The target is a virulence factor from Bacillota.

Target sequence: MDSLESKKALNFDLNDSLLKKYYPSKNYKKGWSDLKKYFINNGFKHRQYSGYVSLYPISMAEVVQIIKKLSSNYTWLKYCVKEFDVTIVSDEYSMKSYIQPVDVFD

Starting nanobody, numbered sequentially along the chain: QWQLVESGGGLVQAGGSLRLSCTASGFTSRLYHAGWYRQTAGNEREWVAFIRSSGSTSYADSVKGRFTISRDNAKNTVYLQMNSLKPEDTAVYYCAASSKREFTFSWGQGTPVTVSS

Predicted structure:
Amino acid sequence: MDSLESKKALNFDLNDSLLKKYYPSKNYKKGWSDLKKYFINNGFKHRQYSGYVSLYPISMAEVVQIIKKLSSNYTWLKYCVKEFDVTIVSDEYSMKSYIQPVDVFD
Amino acid sequence: QWQLVESGGGLVQAGGSLRLSCTASGFTSRLYHAGWYRQTAGNEREWVAFIRSSGSTSYADSVKGRFTISRDNAKNTVYLQMNSLKPEDTAVYYCAASSKREFTFSWGQGTPVTVSS
């Protein structure tokens, strides 16, 4: 129902030792940047660390296809993934106005 | 393979308007979900607006009330009407779209927009 057309959040973690071993260049930490760029370029917004949220409602079928394409594009990824989870996000409300004064930055 | 072609960029004075267009072409490709992004030198691409295949729309806070995204499915085209333009809207605007065959986005080459004061 609404979960089919709700925003989705992605959270994943990579094993740095395995990333160092399997990433195709010495700059193995670029693997994190590769994934960030991929998700930003495919309708997600970065939240923190390795957390991403879709900019608009998408179905789980769409998420699965985006992840499958990621895996085929980055063949090293399958060796390095510790966790890779999707969460259905219903509503979000900012609490900043209850914590920060108005006009904190211009 | 299918291609996205943007048009409509240019130079405009603050307070003015521009209409960007993005047309998809190629075998059997039809726009599924589509959106507009923008980028200034040295910065990450910033999402601007999105329109789903259903026609429902979403906007970045910075453009709400000034920009309108729309689509013409018969022409396989998505539009961005930009009104009340400000100098901070100056950027290269990129069209991004998915198809029913593949949900990952394809990208156009970008169309520059300059808003002078």

All structures and outcomes here are computed predictions, untested by experiment.

## Mutant 1

Would the F50T mutant bind the target better or worse than the baseline, which is for now the starting nanobody?

Prediction: Worse than the baseline. The binder's Phe50, in CDR2, rests against the target's Tyr56. With threonine there, the binder cannot be placed reliably on the target. Lost ring packing may contribute, but there are no dependable new contacts to confirm it.

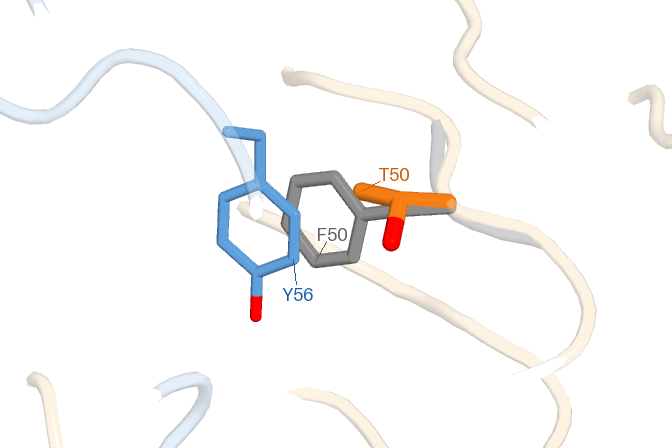
F50T is overlaid on the baseline's pose, with the old side chain gray, the new one orange and target Tyr56 blue. Here and below, any dashes link polar atoms that lie close in one sampled model; a bond that most other predictions lack is treated as absent in the text.

## Mutant 2

Could R52Q boost the binder's affinity for the target?

Prediction: Yes, it likely boosts binding. Arg52 in CDR2 forms a salt bridge with the target's Glu5, whereas glutamine lies against the target's Tyr56. A shorter, neutral side chain beside that ring seems to be worth more than the charge pair. R52Q joins the baseline.

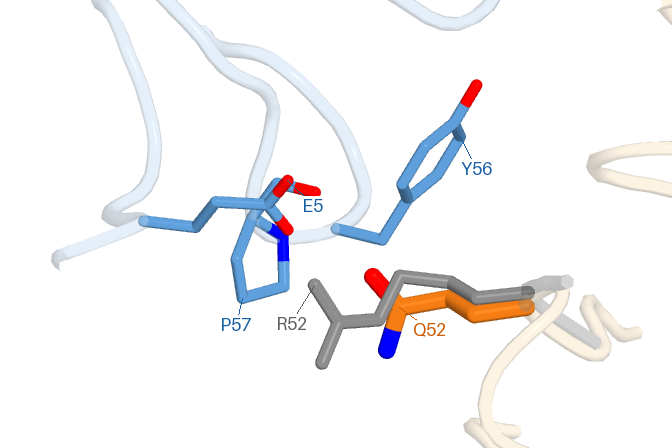
R52Q is shown with target Glu5, Tyr56 and Pro57.

## Mutant 3

What is the verdict on L31I/Y32R/T104L: tighter, looser or the same binding?

Prediction: Looser. In CDR1, position 31 makes no lasting contact with either side chain, while Arg32 gains salt bridges to the target's Glu5 and Glu62. In CDR3, Leu104 keeps threonine's contacts with target Ile66 and Lys69 but loses Asn42. The binder also gives up His33's hydrogen bond to Glu62 and Glu102's salt bridge to Lys69. These losses may outweigh the gains, though no single edit can be blamed.

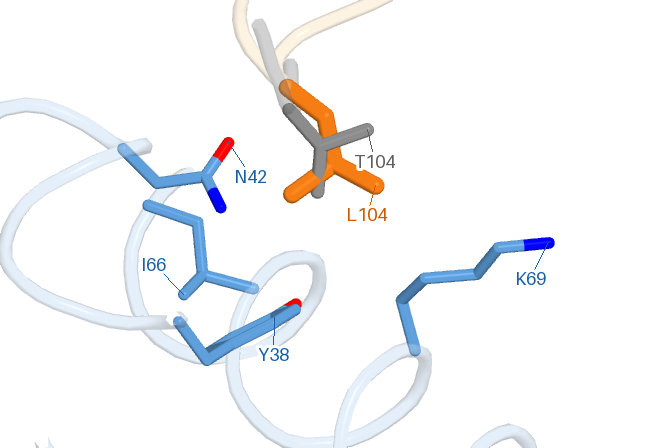
T104L is shown with target Tyr38, Asn42, Ile66 and Lys69.

## Mutant 4

Would the S98N mutant be preferred over the baseline for engaging the target?

Prediction: No; they are expected to bind about equally. Ser98 in CDR3 has no stable contact, and asparagine only grazes the target's Tyr56, probably too lightly to matter. The baseline keeps serine.

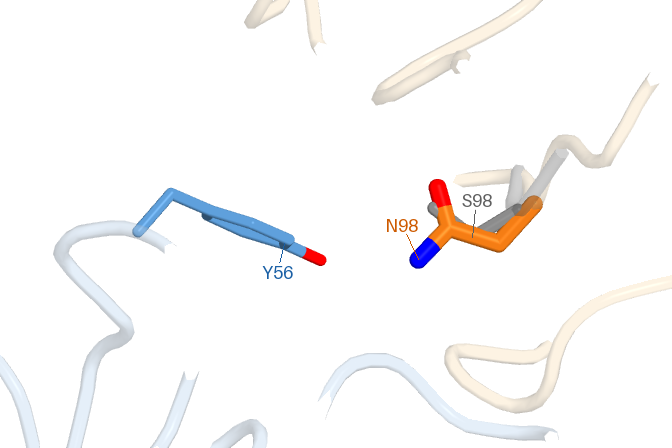
S98N is shown with target Tyr56.

## Mutant 5

Would the Y32R mutant bind the target better or worse than the baseline?

Prediction: Worse. The binder's Tyr32 just brushes the target's Glu62. Arginine could in principle pair with that acid, but the mutant finds no convincing position on the target, so the contacts leave the decline unexplained.

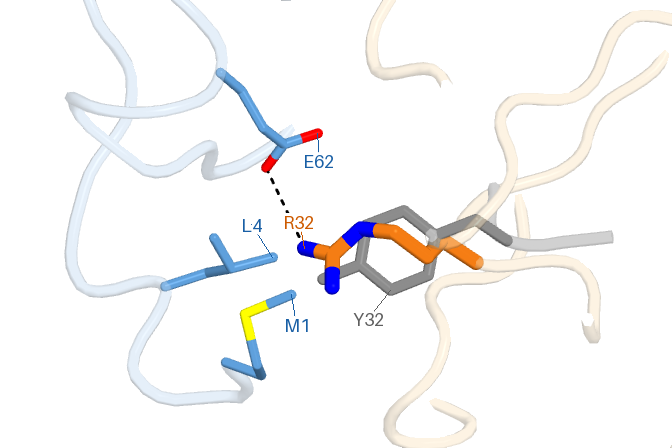
Y32R is shown with target Met1, Leu4 and Glu62.

## Mutant 6

Could F103I strengthen the binder's hold on the target?

Prediction: Yes, it likely strengthens binding. Phe103 in CDR3 sits against the target's helical residues Glu62 and Gln65. Isoleucine keeps both and adds the neighbouring Ile66, suggesting that a compact, branched hydrophobic group fits this helix better than a flat ring. The baseline now carries R52Q/F103I.

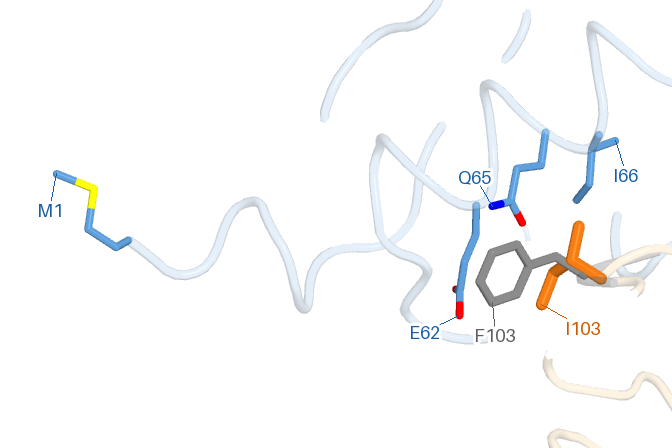
F103I is shown with target Met1, Glu62, Gln65 and Ile66.

## Mutant 7

With Ile103 in the binder, what is the verdict on Y32R: tighter, looser or the same?

Prediction: Looser. In this baseline, Tyr32 hydrogen-bonds to the target's Glu62, and arginine replaces that bond with a salt bridge. Charged groups must shed water to pair, and this single bridge may not repay the cost.

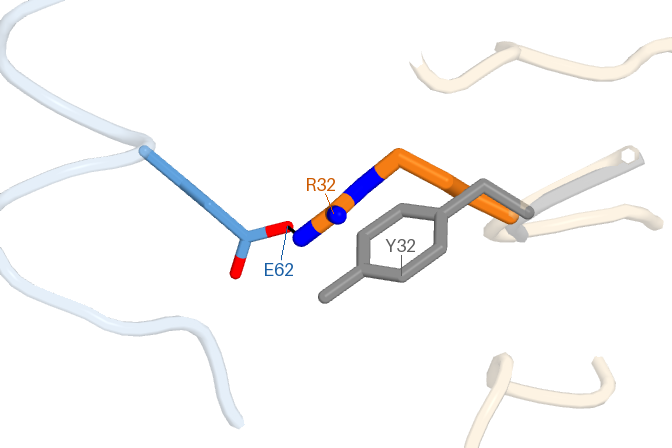
Y32R is shown with target Glu62.

## Mutant 8

Would the T104P mutant be a better choice than the baseline?

Prediction: No, the baseline is expected to bind better. The binder's Thr104 touches target Asn42, Ile66 and Lys69. Proline loses Asn42, and the salt bridge from binder Glu102 to Lys69 disappears too. Proline restricts the backbone, so it may hold CDR3 in a less suitable shape.

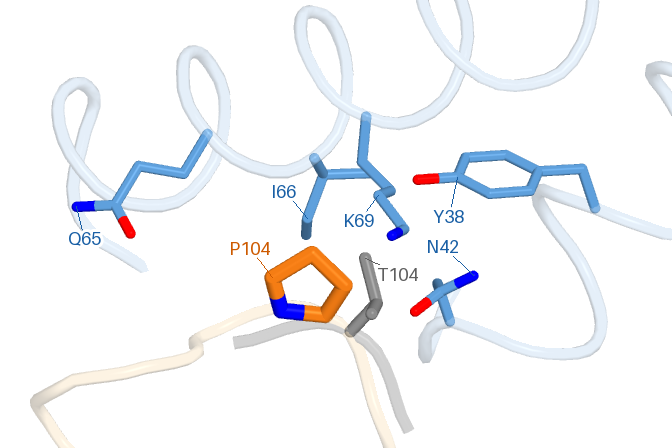
T104P is shown with target Tyr38, Asn42, Gln65, Ile66 and Lys69.

## Mutant 9

Would the F50T/I103T/T104Q mutant bind better or worse than the baseline?

Prediction: Far worse. In the baseline, Phe50 meets target Tyr56, Ile103 meets target Glu62, Gln65 and Ile66, and Thr104 meets target Asn42, Ile66 and Lys69. The mutant yields no trustworthy complex. Making all three sites more polar plausibly weakens their packing. F50T is already unfavorable alone, but each edit's share here is unknown.

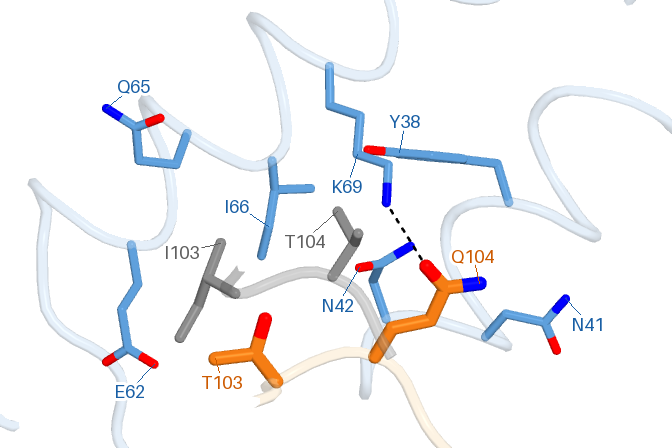
I103T/T104Q is shown with target Tyr38, Asn41, Asn42, Glu62, Gln65, Ile66 and Lys69.

## Mutant 10

Could Q52Y raise the binder's affinity?

Prediction: No, it likely reduces binding. Like Gln52, tyrosine lies against the target's Tyr56, and it adds both packing and a backbone hydrogen bond at target Pro57. These gains do not explain the result, though the bulky ring may be awkward to accommodate.

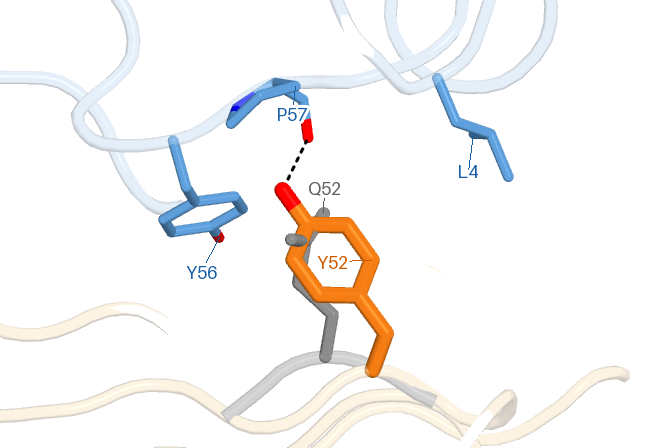
Q52Y is shown with target Leu4, Tyr56 and Pro57.

## Mutant 11

Does Y32R/S58E/S98N give tighter, looser or the same binding?

Prediction: Tighter. Ser58 in CDR2 only skims target Leu55 and Tyr56, whereas Glu58 forms salt bridges with Lys7 and Lys45 on the target's strands. Arg32 trades tyrosine's hydrogen bond for salt bridges to target Glu5 and Glu62, and Asn98 hydrogen-bonds to Tyr56, where serine has no lasting contact. Elsewhere, binder Phe50 gains target Leu55, and binder Ile103 gains target Tyr56 and Ile58, although binder His33 loses its bond to Glu62.

On earlier baselines, Y32R alone is unfavorable and S98N alone is neutral. That makes S58E a plausible contributor, but it is not tested alone, and the edits may depend on one another. All three join the baseline.

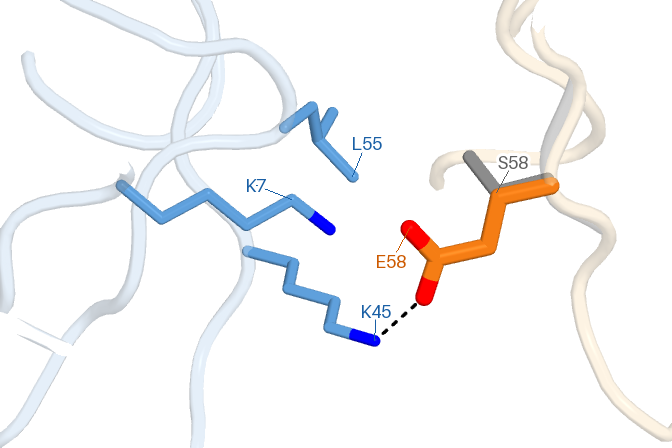
S58E is shown with target Lys7, Lys45 and Leu55, with the old binder overlaid on the new pose.

## Mutant 12

Would the F50V mutant be preferred over the baseline?

Prediction: No, the baseline likely binds better. Valine still touches target Leu55 and Tyr56, as Phe50 does, and binder Arg32 gains a salt bridge to target Asp2. However, binder Glu58 loses target Lys45, and binder Asn98 and Ile103 both lose Tyr56. The branched side chain may shift how the surrounding interface settles.

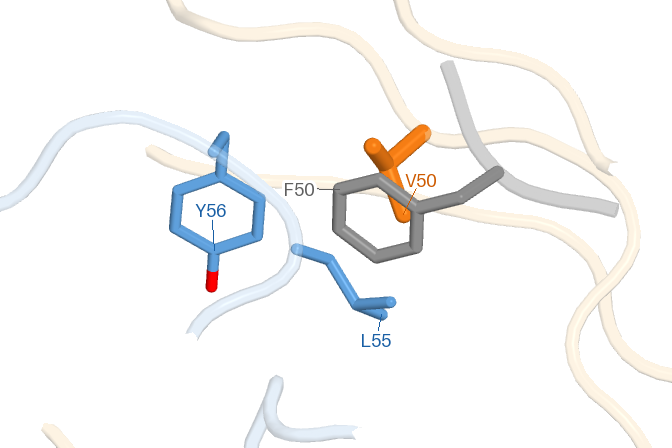
F50V is shown with target Leu55 and Tyr56.

## Mutant 13

Would the F50Y mutant bind better or worse than the baseline?

Prediction: Far worse. Tyrosine keeps Phe50's contact with target Tyr56 but loses Leu55. Binder Glu58 again loses target Lys45, and binder Asn98 and Ile103 lose Tyr56, while binder Thr104 gains a hydrogen bond to target Lys69. The added hydroxyl may lack room or a polar partner in this snug spot.

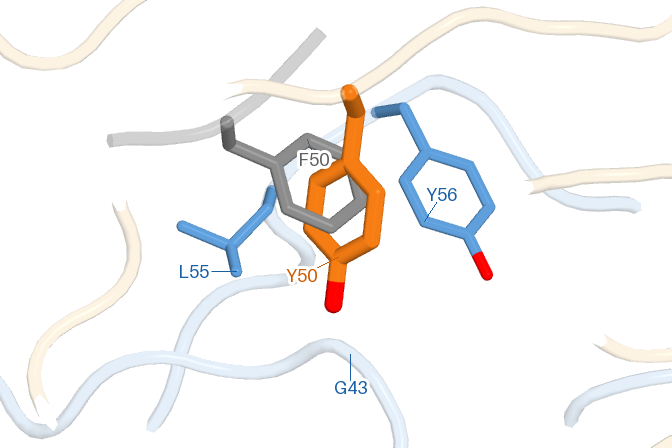
F50Y is shown with target Gly43, Leu55 and Tyr56.

## Mutant 14

Could T104L on its own boost affinity for the target?

Prediction: Yes, it likely boosts binding. Leucine touches target Asn42 and Lys69, just as threonine does in this baseline. Binder Glu102 loses its salt bridge to Lys69 and binder Ile103 loses target Ile58, so the contacts do not account for the gain. Leucine may cover the hydrocarbon stem of Lys69 more fully. T104L joins the baseline, and its contrast with mutant 3 shows why an edit should not be judged from one combination.

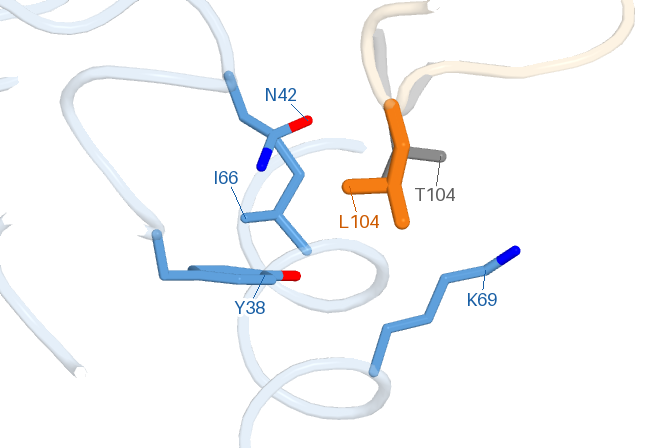
T104L is shown with target Tyr38, Asn42, Ile66 and Lys69.

## Mutant 15

What is the verdict on F50G: tighter, looser or the same binding?

Prediction: About the same. Glycine gives up Phe50's packing against target Leu55 and scarcely reaches Tyr56. Binder Trp47 loses target Lys45, and binder Gln52 loses Leu55 and Tyr56. In exchange, binder His33 hydrogen-bonds to the backbone of target Pro57, the backbone of binder Ala34 bonds to Tyr56, and binder Ile103 reaches target Lys69. Removing the side chain may allow a compensating rearrangement that threonine and valine do not. The baseline keeps Phe50.

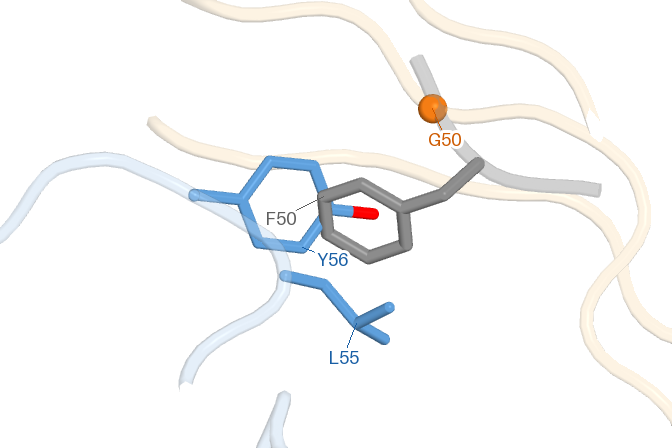
F50G is shown with target Leu55 and Tyr56.

## Mutant 16

Would the F105S mutant be preferred over the baseline for engaging the target?

Prediction: No, the baseline is expected to bind far better. Phe105 in CDR3 nestles against target Asn42, Gly43 and Tyr56, and its backbone hydrogen-bonds to Asn42. With serine, no reliable bound arrangement emerges. Serine could still make the backbone bond, so the missing ring is the likelier cause.

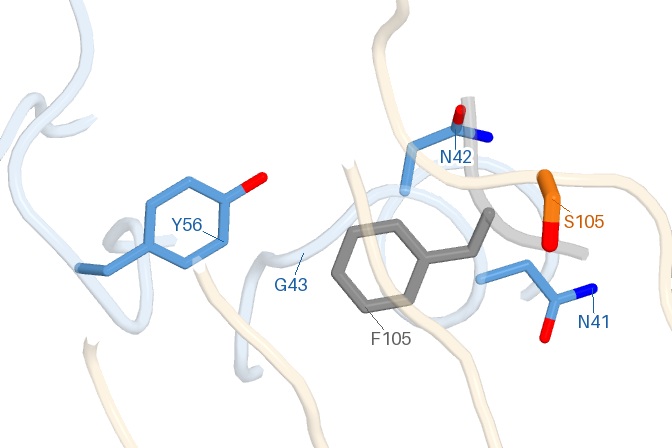
F105S is shown with target Asn41, Asn42, Gly43 and Tyr56.

## What the predictions favor

The best design overall is mutant 14, which carries Y32R/R52Q/S58E/S98N/F103I/T104L. Its interface is modelled with confidence, and it is predicted to bind far better than the starting nanobody.

Final sequence: QWQLVESGGGLVQAGGSLRLSCTASGFTSRLRHAGWYRQTAGNEREWVAFIQSSGSTEYADSVKGRFTISRDNAKNTVYLQMNSLKPEDTAVYYCAANSKREILFSWGQGTPVTVSS

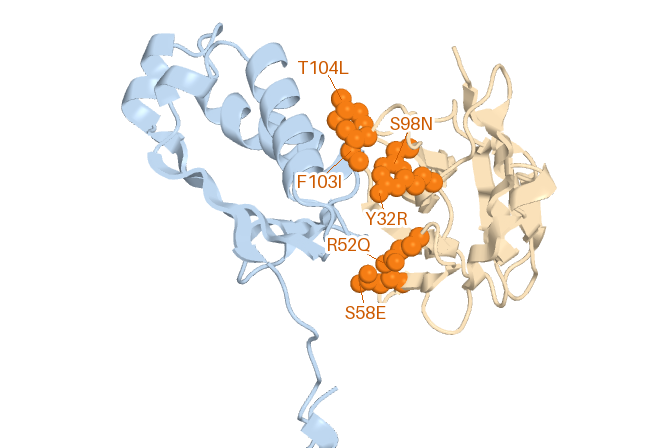
The whole final complex is shown with the target pale blue, the binder pale orange and the side chains that differ from the start as orange spheres.

The predictions favor a binder that surrounds the target's Tyr56, here with His33, Phe50, Gln52, Asn98, Ile103 and Phe105. They prefer phenylalanine at binder positions 50 and 105, although glycine is tolerated at 50, and a medium-sized neutral amide at 52. Against the target's helices they prefer aliphatic side chains, with binder Ile103 on Glu62 and Ile66, and binder Leu104 on Asn42 and Lys69.

Around this core, the best design matches charges: binder Glu58 pairs with target Lys7 and Lys45, and binder Arg32 with target Glu5 and Glu62. Its framework adds contacts that no edit tests directly, from Glu44 to target Lys36, Trp47 to target Lys45 and Leu55, and Trp107 to target Asn41.

In the binder, the predictions argue against threonine, valine and especially tyrosine at 50, arginine or tyrosine at 52, proline at 104 and serine at 105. They favor Arg32 only alongside Glu58 and Asn98, so an extra salt bridge is best judged together with the rest of the interface.